Researcher: The site on this target, a response regulator from Ramlibacter, has a tyrosine sitting in a loop. What surrounds it, and how does a 63-residue minibinder meet it?
Target sequence: MDTRVFVCEDADGIQFFIGDLLQTIGGLEVVGSASTEPDAKFWLLANQAEWEIAIVDLVLEQGSGLGVITAARETHPAGRVIVFSSYATPAIRSHCLSMGAEQVFAKTEATAFSAWLAAQVQGGGGG
Starting binder: SLDLKNMTREELEAEADEAFFALLEEIAERGLVGTPEASYAFRDFLKYWQGIFDEWEEIQARQ

Co-folded model of the target and the binder:
Amino acid sequence: MDTRVFVCEDADGIQFFIGDLLQTIGGLEVVGSASTEPDAKFWLLANQAEWEIAIVDLVLEQGSGLGVITAARETHPAGRVIVFSSYATPAIRSHCLSMGAEQVFAKTEATAFSAWLAAQVQGGGGG
Amino acid sequence: SLDLKNMTREELEAEADEAFFALLEEIAERGLVGTPEASYAFRDFLKYWQGIFDEWEEIQARQ
């Protein structure tokens, strides 16, 4: 069974990058996406048991990813939230983690982001 | 005003973090935590600084 991934990102290029990366790794499936905070909150409320990993950009067309982190944690506490953002200063990283994000990656850290995702599907067997 | 050409990444991050702490403090003092007003403020802050870091990276790439 594939790990179900929700993606909250408004940049088409990043959406395609994430989709291609998940397909290349295998064992991961995008089951929903949103490009705004209100749309993300709507999806998360409607699909509370339908995802394992949420990938969230902080800068969105409407609203912010900070609110999406909170909504994901409130609607699906067992879900795992990962931030993938254009930049992540030390204070912003700390704030995201305090809100319940498990990992924070800057877009310049795409290799680490990719390795982390791959480990989630391969390392799961070690249990 | 920021002198992006002559700043390191660490200096720019420190400027952004100082502004972020000030924003968090203001939101808390005004009782706006969890409100749409706070959400708009965070978006504007993040969008502004994303633009500044993007410009900084372009300047560094021309070195």

Modeller: That is the target's Tyr87, in a loop running from Ser86 to Thr89. The binder's first helix lies against Thr89 and the helical residues Pro90, Ala91, Ile92 and His95. Its second helix covers Tyr87 and reaches the target's Leu58, Val59, Leu66 and Glu37. Every structure and binding change here is predicted, not measured. Each candidate makes substitutions in the binder and is compared with the working design, the best so far.

Researcher: What happens with glutamate 13 to glycine plus phenylalanine 21 to methionine, both in the first helix?

Modeller: The candidate is far less likely to bind, by the model. Glu13 normally rests against the target's Thr89 and Pro90, and Phe21 against Ala91, but now the binder cannot be placed reliably. Glycine removes a side chain and tends to loosen helices, though either substitution could be responsible.

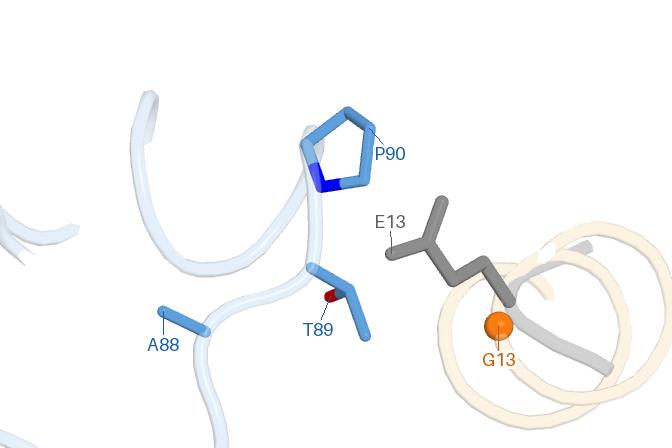
Glutamate 13 to glycine near the target's Thr89 and Pro90, with the old side chain gray, the new one orange and target residues blue. Here and below, any dashes link polar atoms that lie close in one sampled model; the text counts only contacts that most of the models share.

Researcher: And phenylalanine 42 to serine, in the second helix?

Modeller: Predicted binding is about the same, so the starting design stays. Phe42 leans on the target's Leu66, whereas serine only grazes Leu66 and Ser64. The binder's Arg43 gains a hydrogen bond to the target's Glu61 backbone. The ring seems dispensable.

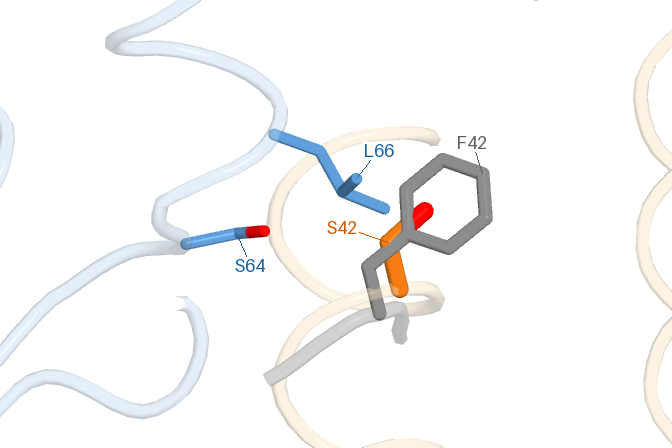
Phenylalanine 42 to serine beside the target's Ser64 and Leu66.

Researcher: What about lysine 47 to asparagine?

Modeller: The calculation disfavors it. Both side chains just brush the target's Val59, so the contacts don't explain the result. Asparagine's weaker preference for helices may contribute.

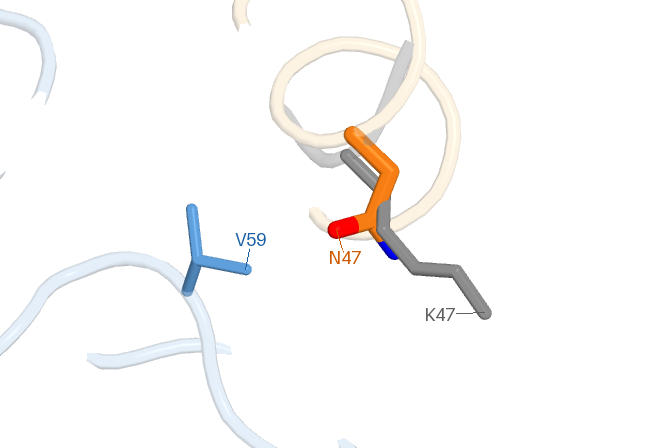
Lysine 47 to asparagine near the target's Val59.

Researcher: How does glutamate 13 to leucine fare?

Modeller: It is predicted to impair binding severely. No dependable complex emerges to replace the one with Glu13 against the target's Thr89 and Pro90. Leucine suits helices well, so I infer that this spot prefers glutamate's unbranched stem or its charged tip.

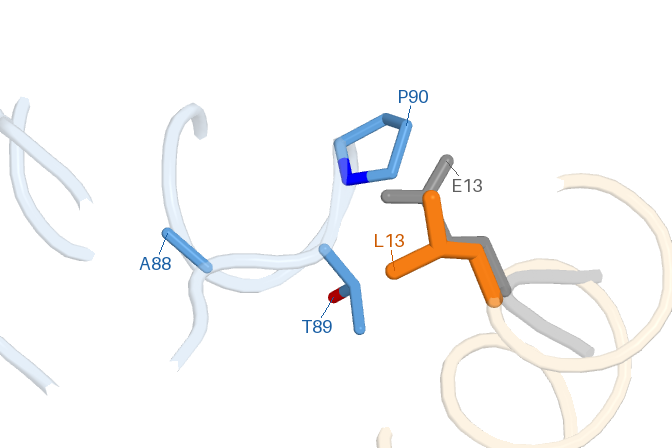
Glutamate 13 to leucine beside the target's Ala88, Thr89 and Pro90.

Researcher: Suppose we combine phenylalanine 20 to methionine with phenylalanine 45 to leucine?

Modeller: That pair is strongly disfavored by the calculation. Phe20 lies across the target's Ala91, Ile92 and His95, while Phe45 only skims Tyr87 and Ile92. With both rings gone, the binder's position becomes uncertain. Phe20 has more contact to lose, but the effects can't be separated here.

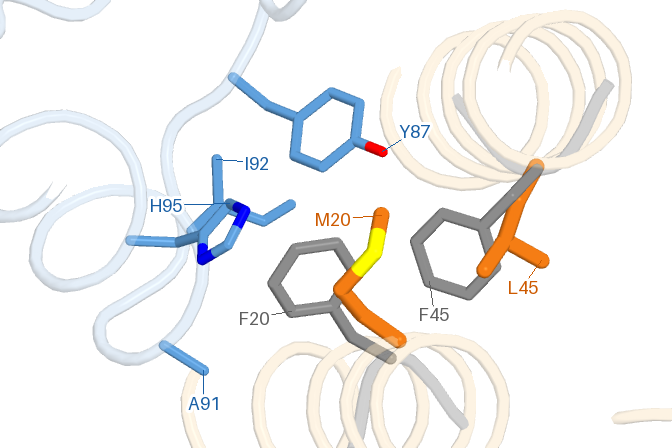
Phenylalanine 20 to methionine and phenylalanine 45 to leucine, laid onto the earlier pose, with the target's Tyr87, Ala91, Ile92 and His95.

Researcher: What does serine 39 to arginine do?

Modeller: By the model, it makes the binder much less likely to bind. Ser39 hydrogen-bonds to the target's Glu37, and the arginine version finds no convincing placement. Arginine can pair with glutamate, but it may be too long for a gap that serine already bridges.

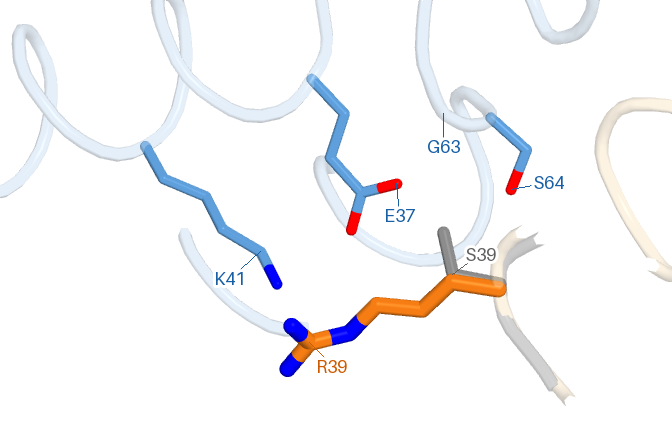
Serine 39 to arginine, laid onto the earlier pose, with the target's Glu37, Lys41, Gly63 and Ser64.

Researcher: And phenylalanine 20 to leucine, alone?

Modeller: Predicted binding suffers badly. The ring's contacts with the target's Ala91, Ile92 and His95 give way to a complex too uncertain to read. Hydrophobicity is apparently not enough, and this helical face may need a broad, flat side chain.

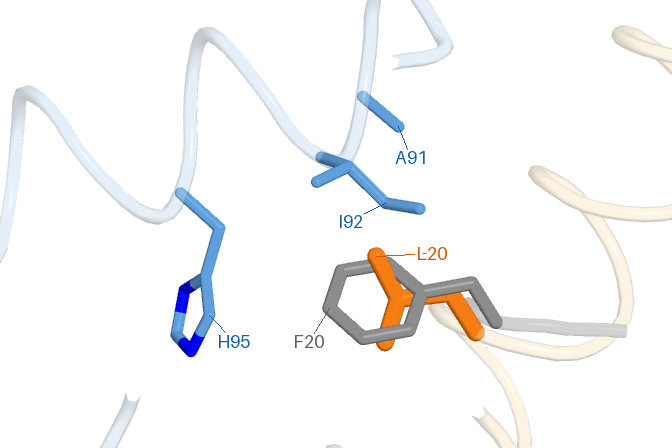
Phenylalanine 20 to leucine against the target's Ala91, Ile92 and His95.

Researcher: How about leucine 46 to asparagine?

Modeller: The calculation heavily disfavors it. Leu46 nestles against the target's Leu58 and Leu66, and with asparagine there is no trustworthy docked arrangement. A polar amide between leucines would probably give up water without finding hydrogen-bond partners.

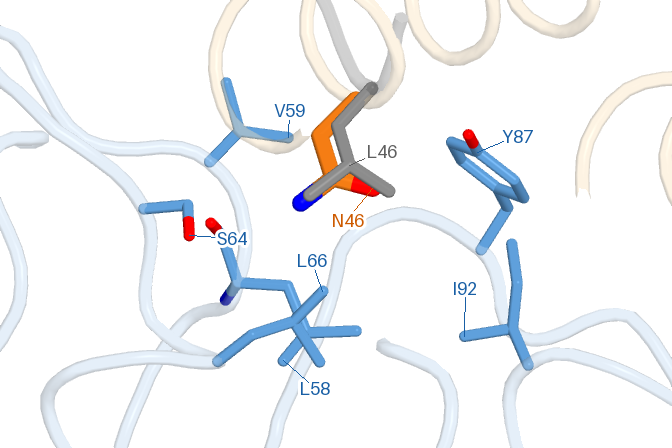
Leucine 46 to asparagine, laid onto the earlier pose, with the target's Leu58, Leu66, Tyr87 and Ile92.

Researcher: What comes of glutamine 50 to aspartate?

Modeller: The calculation is indifferent, and the substitution isn't kept. Gln50 hydrogen-bonds to the target's Ser86 and touches Val59 and Tyr87. The shorter aspartate keeps Ser86 and Val59 but loses Tyr87. The binder's Ala16 and Leu46 now meet that tyrosine, which may compensate.

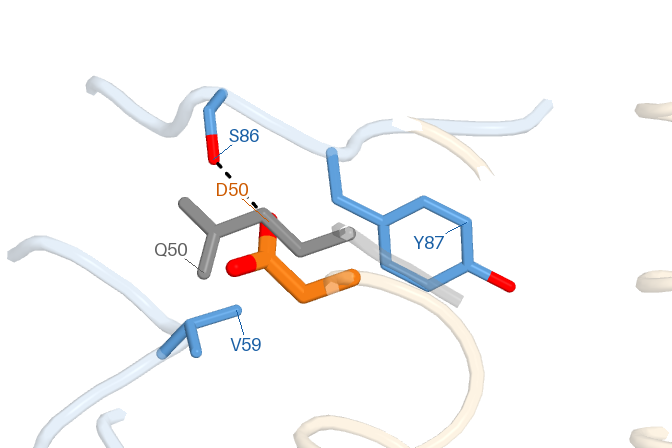
Glutamine 50 to aspartate with the target's Val59, Ser86 and Tyr87.

Researcher: And tryptophan 49 to leucine together with glutamine 50 to leucine?

Modeller: Together they are predicted to impair binding greatly. Both original residues lie against the target's Tyr87, and Gln50 also bonds to Ser86. The candidate has no reliable bound structure. Losing a large aromatic neighbor for the tyrosine is a plausible cause, but this pair doesn't isolate it.

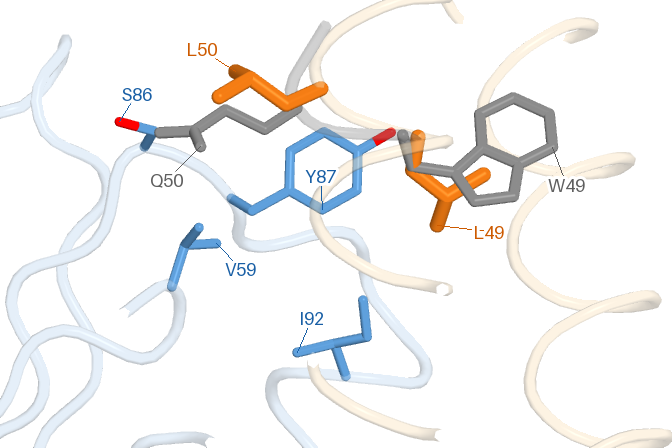
Tryptophan 49 to leucine and glutamine 50 to leucine, with the target's Val59, Ser86, Tyr87 and Ile92.

Researcher: What about phenylalanine 42 to aspartate?

Modeller: This is predicted to improve binding, and it becomes the working design. Aspartate sits against the target's Leu66 as the ring does, so the contacts offer no clear reason. Serine is neutral here, which suggests that shedding the ring isn't sufficient and that the charge or shape of aspartate helps.

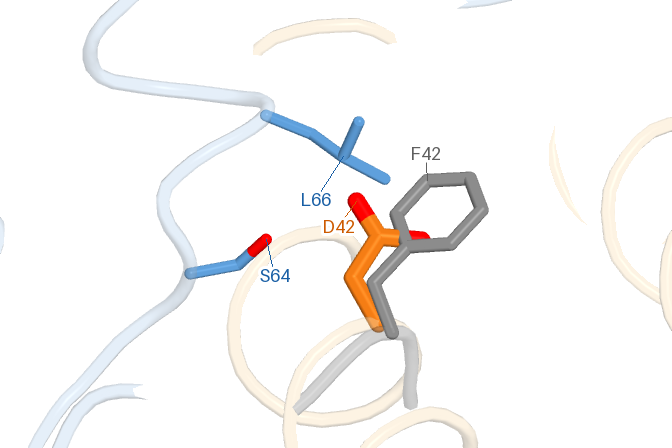
Phenylalanine 42 to aspartate beside the target's Ser64 and Leu66.

Researcher: With Asp42 in place, what follows from aspartate 17 to serine plus phenylalanine 53 to leucine?

Modeller: That candidate is far less likely to bind, by the model. Asp17 hydrogen-bonds to the target's Thr89 and the Ala91 backbone, while Phe53 covers Tyr87 and Thr89. After the substitutions, the binder's placement is unresolved. Aspartate suits the start of a target helix, where backbone amides lack partners, but either loss could matter.

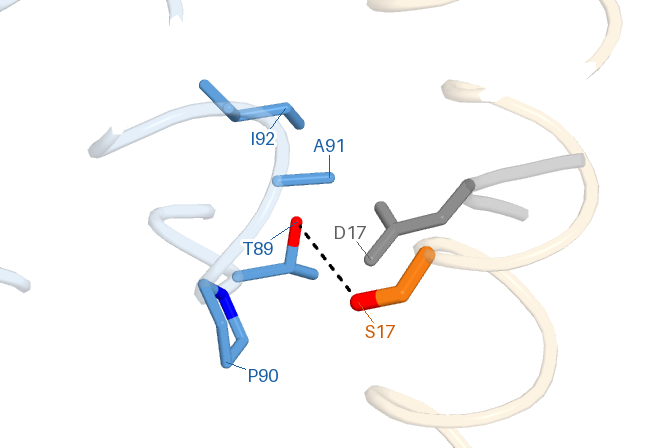
Aspartate 17 to serine near the target's Thr89, Pro90, Ala91 and Ile92.

Researcher: And tyrosine 40 to glutamine with leucine 46 to phenylalanine?

Modeller: The calculation favors the pair, and both carry forward. Phe46 keeps leucine's contacts with the target's Leu58 and Leu66 and adds Ser64 and Ile92, though a backbone hydrogen bond to Tyr87 goes. Tyr40 has no lasting contact, and Gln40 only grazes the target's Gly63. The binder's Arg43 also gains a bond to the target's Leu60 backbone. Fuller hydrophobic packing may be the reason, but two things change at once.

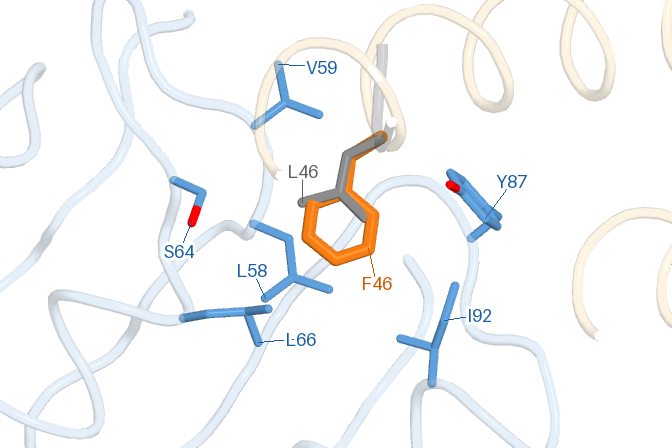
Leucine 46 to phenylalanine among the target's Leu58, Ser64, Leu66, Tyr87 and Ile92.

Researcher: What of phenylalanine 20 to threonine with phenylalanine 21 to asparagine?

Modeller: They are predicted to impair binding sharply. Thr20 holds on to the target's Ala91 but lets go of Ile92 and His95, and Asn21 hardly reaches Ala91. New contacts elsewhere, including the binder's Asp17 with the target's Pro90, don't make up for it. Small polar residues probably leave this helical face poorly covered.

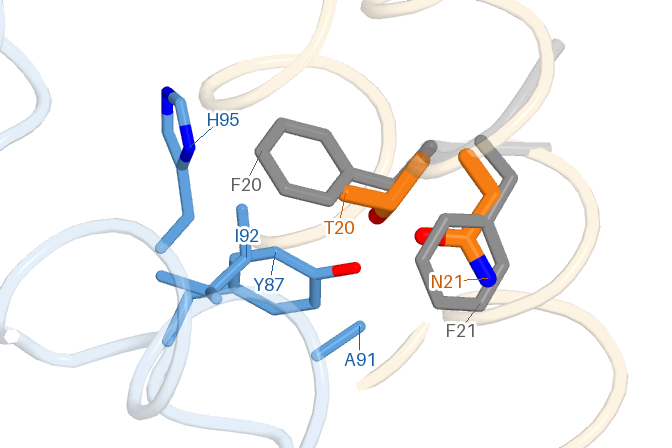
Phenylalanine 20 to threonine and phenylalanine 21 to asparagine, with the target's Ala91, Ile92 and His95.

Researcher: What if we take phenylalanine 46 to leucine, keeping Gln40?

Modeller: The binder is less likely to bind, by the model, so Phe46 stays. Leucine touches the target's Leu58, Leu66 and Ile92 and regains the backbone bond to Tyr87, but loses Ser64. This isolates a benefit from the ring, which presumably fills the space better than leucine and suits its chemistry better than asparagine.

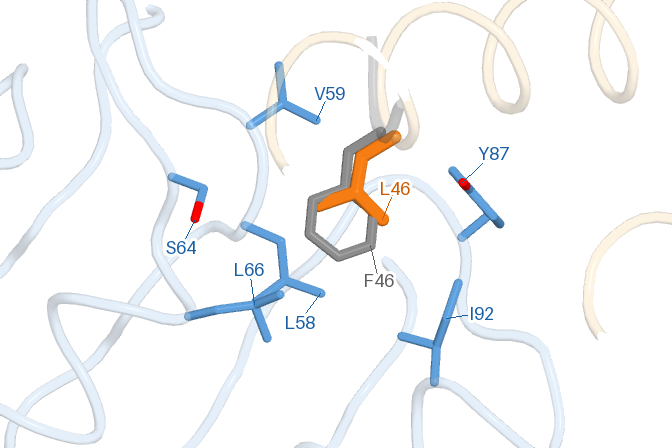
Phenylalanine 46 to leucine among the target's Leu58, Ser64, Leu66, Tyr87 and Ile92.

Researcher: And arginine 30 to glutamate plus alanine 38 to glycine?

Modeller: Predicted binding hardly moves, and neither is adopted. These positions, in the first and second helices respectively, make no consistent contact with the target before or after. The binder's Gln40 gains a hydrogen bond to the target's Gly63 backbone, without evident benefit.

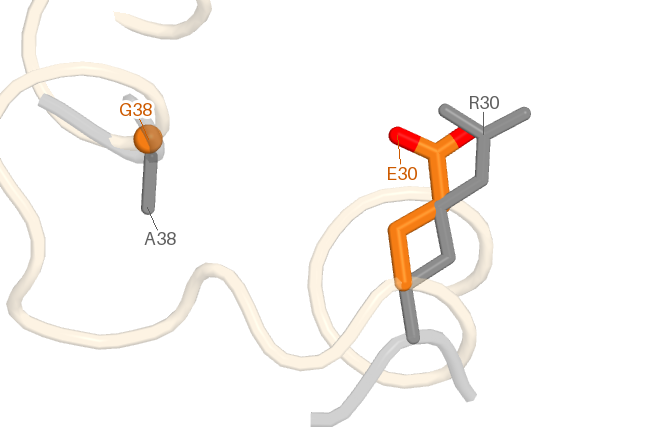
Arginine 30 to glutamate and alanine 38 to glycine, with no target residue close enough to be drawn.

Researcher: How does phenylalanine 53 to leucine do by itself?

Modeller: It is disfavored by the calculation. Leucine keeps the target's Tyr87 but loses Thr89. The binder's Phe45 and Phe46 close in on Tyr87, while Gln50 loses its bond to the target's Ser86 and Phe20 its contact with Ala91. The ring seems to span the loop and steady the wider interface. The drop is milder than with Ser17 included, hinting that Asp17 matters too, although the working design has changed since.

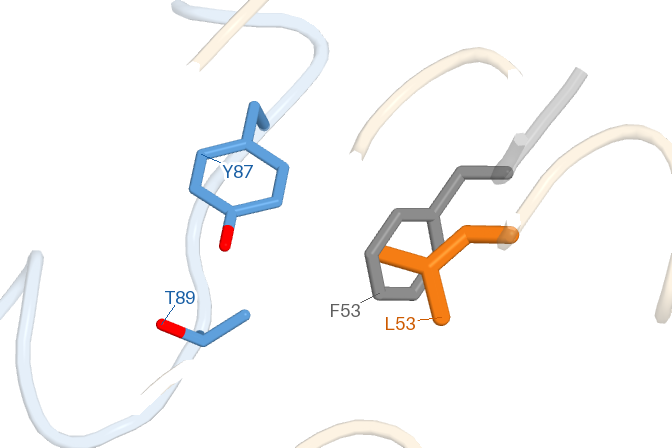
Phenylalanine 53 to leucine beside the target's Tyr87 and Thr89.

Researcher: What about phenylalanine 45 to tryptophan?

Modeller: By the model, that candidate is much less likely to bind. Phe45 only brushes the target's Tyr87, whereas tryptophan presses on Tyr87 and Ile92, and the binder's Arg43 loses the target's Ser64. The added contact may really be crowding, with the larger ring disturbing how the helix sits.

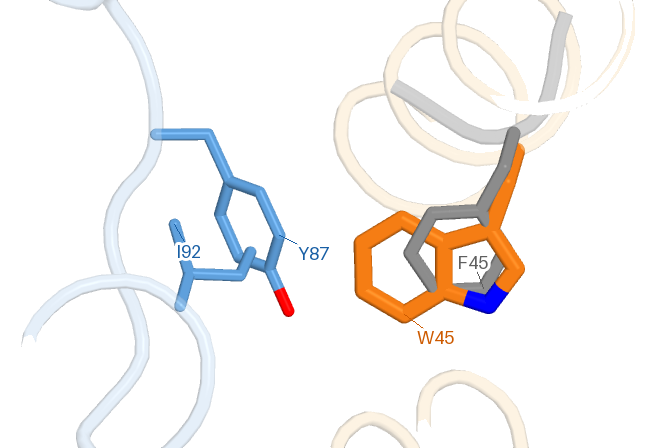
Phenylalanine 45 to tryptophan with the target's Tyr87 and Ile92.

Researcher: And glutamine 50 to leucine, alone?

Modeller: It leaves predicted binding essentially unchanged, so Gln50 stays. Leucine gives up the hydrogen bond to the target's Ser86 but still touches Ser86 and Tyr87 and adds Val59, while the binder's Phe20 and Arg43 trade some contacts. That bond appears optional. This also points to Trp49 as the costly loss in the earlier double leucine candidate, though the background differs.

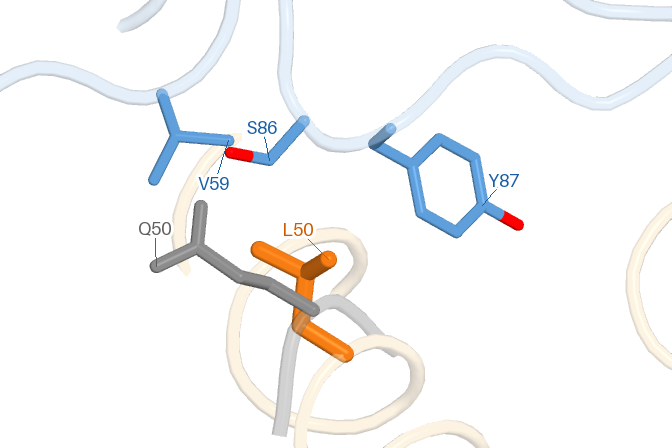
Glutamine 50 to leucine with the target's Val59, Ser86 and Tyr87.

Researcher: Which design is best overall?

Modeller: The one combining tyrosine 40 to glutamine, phenylalanine 42 to aspartate and leucine 46 to phenylalanine. It is far more likely to bind than the starting design, by the model, and its interface is predicted with confidence.
Final binder: SLDLKNMTREELEAEADEAFFALLEEIAERGLVGTPEASQADRDFFKYWQGIFDEWEEIQARQ

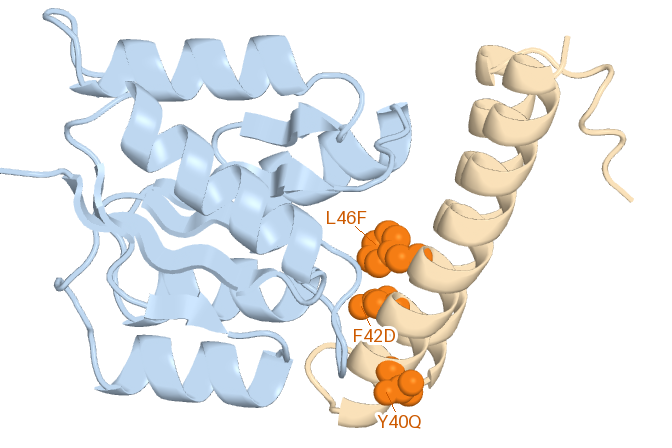
The whole final complex, with the target pale blue, the binder pale orange and side chains that differ from the start as orange spheres.

Researcher: So what does this target want from a binder?

Modeller: The predictions favor aromatic rings over its hydrophobic surfaces. The binder's Phe46 sits among the target's Leu58, Leu66 and Ile92, and Phe20 lies across Ala91, Ile92 and His95. Phe53, and probably Trp49, are needed beside the target's Tyr87.

Around those rings, the calculation favors the binder's Glu13 by the target's Thr89 and Pro90, and a small hydrogen-bonding Ser39 by Glu37. Asp17 likely anchors the start of the target helix at Ala91. In the binder, aspartate is preferred at position 42 and lysine over asparagine at 47, while position 50 accepts glutamine, aspartate or leucine.

The predictions argue against shrinking the rings at binder positions 20, 46 and 53, putting a polar group at 46 or leucine at 13, and adding bulk such as arginine at 39 or tryptophan at 45.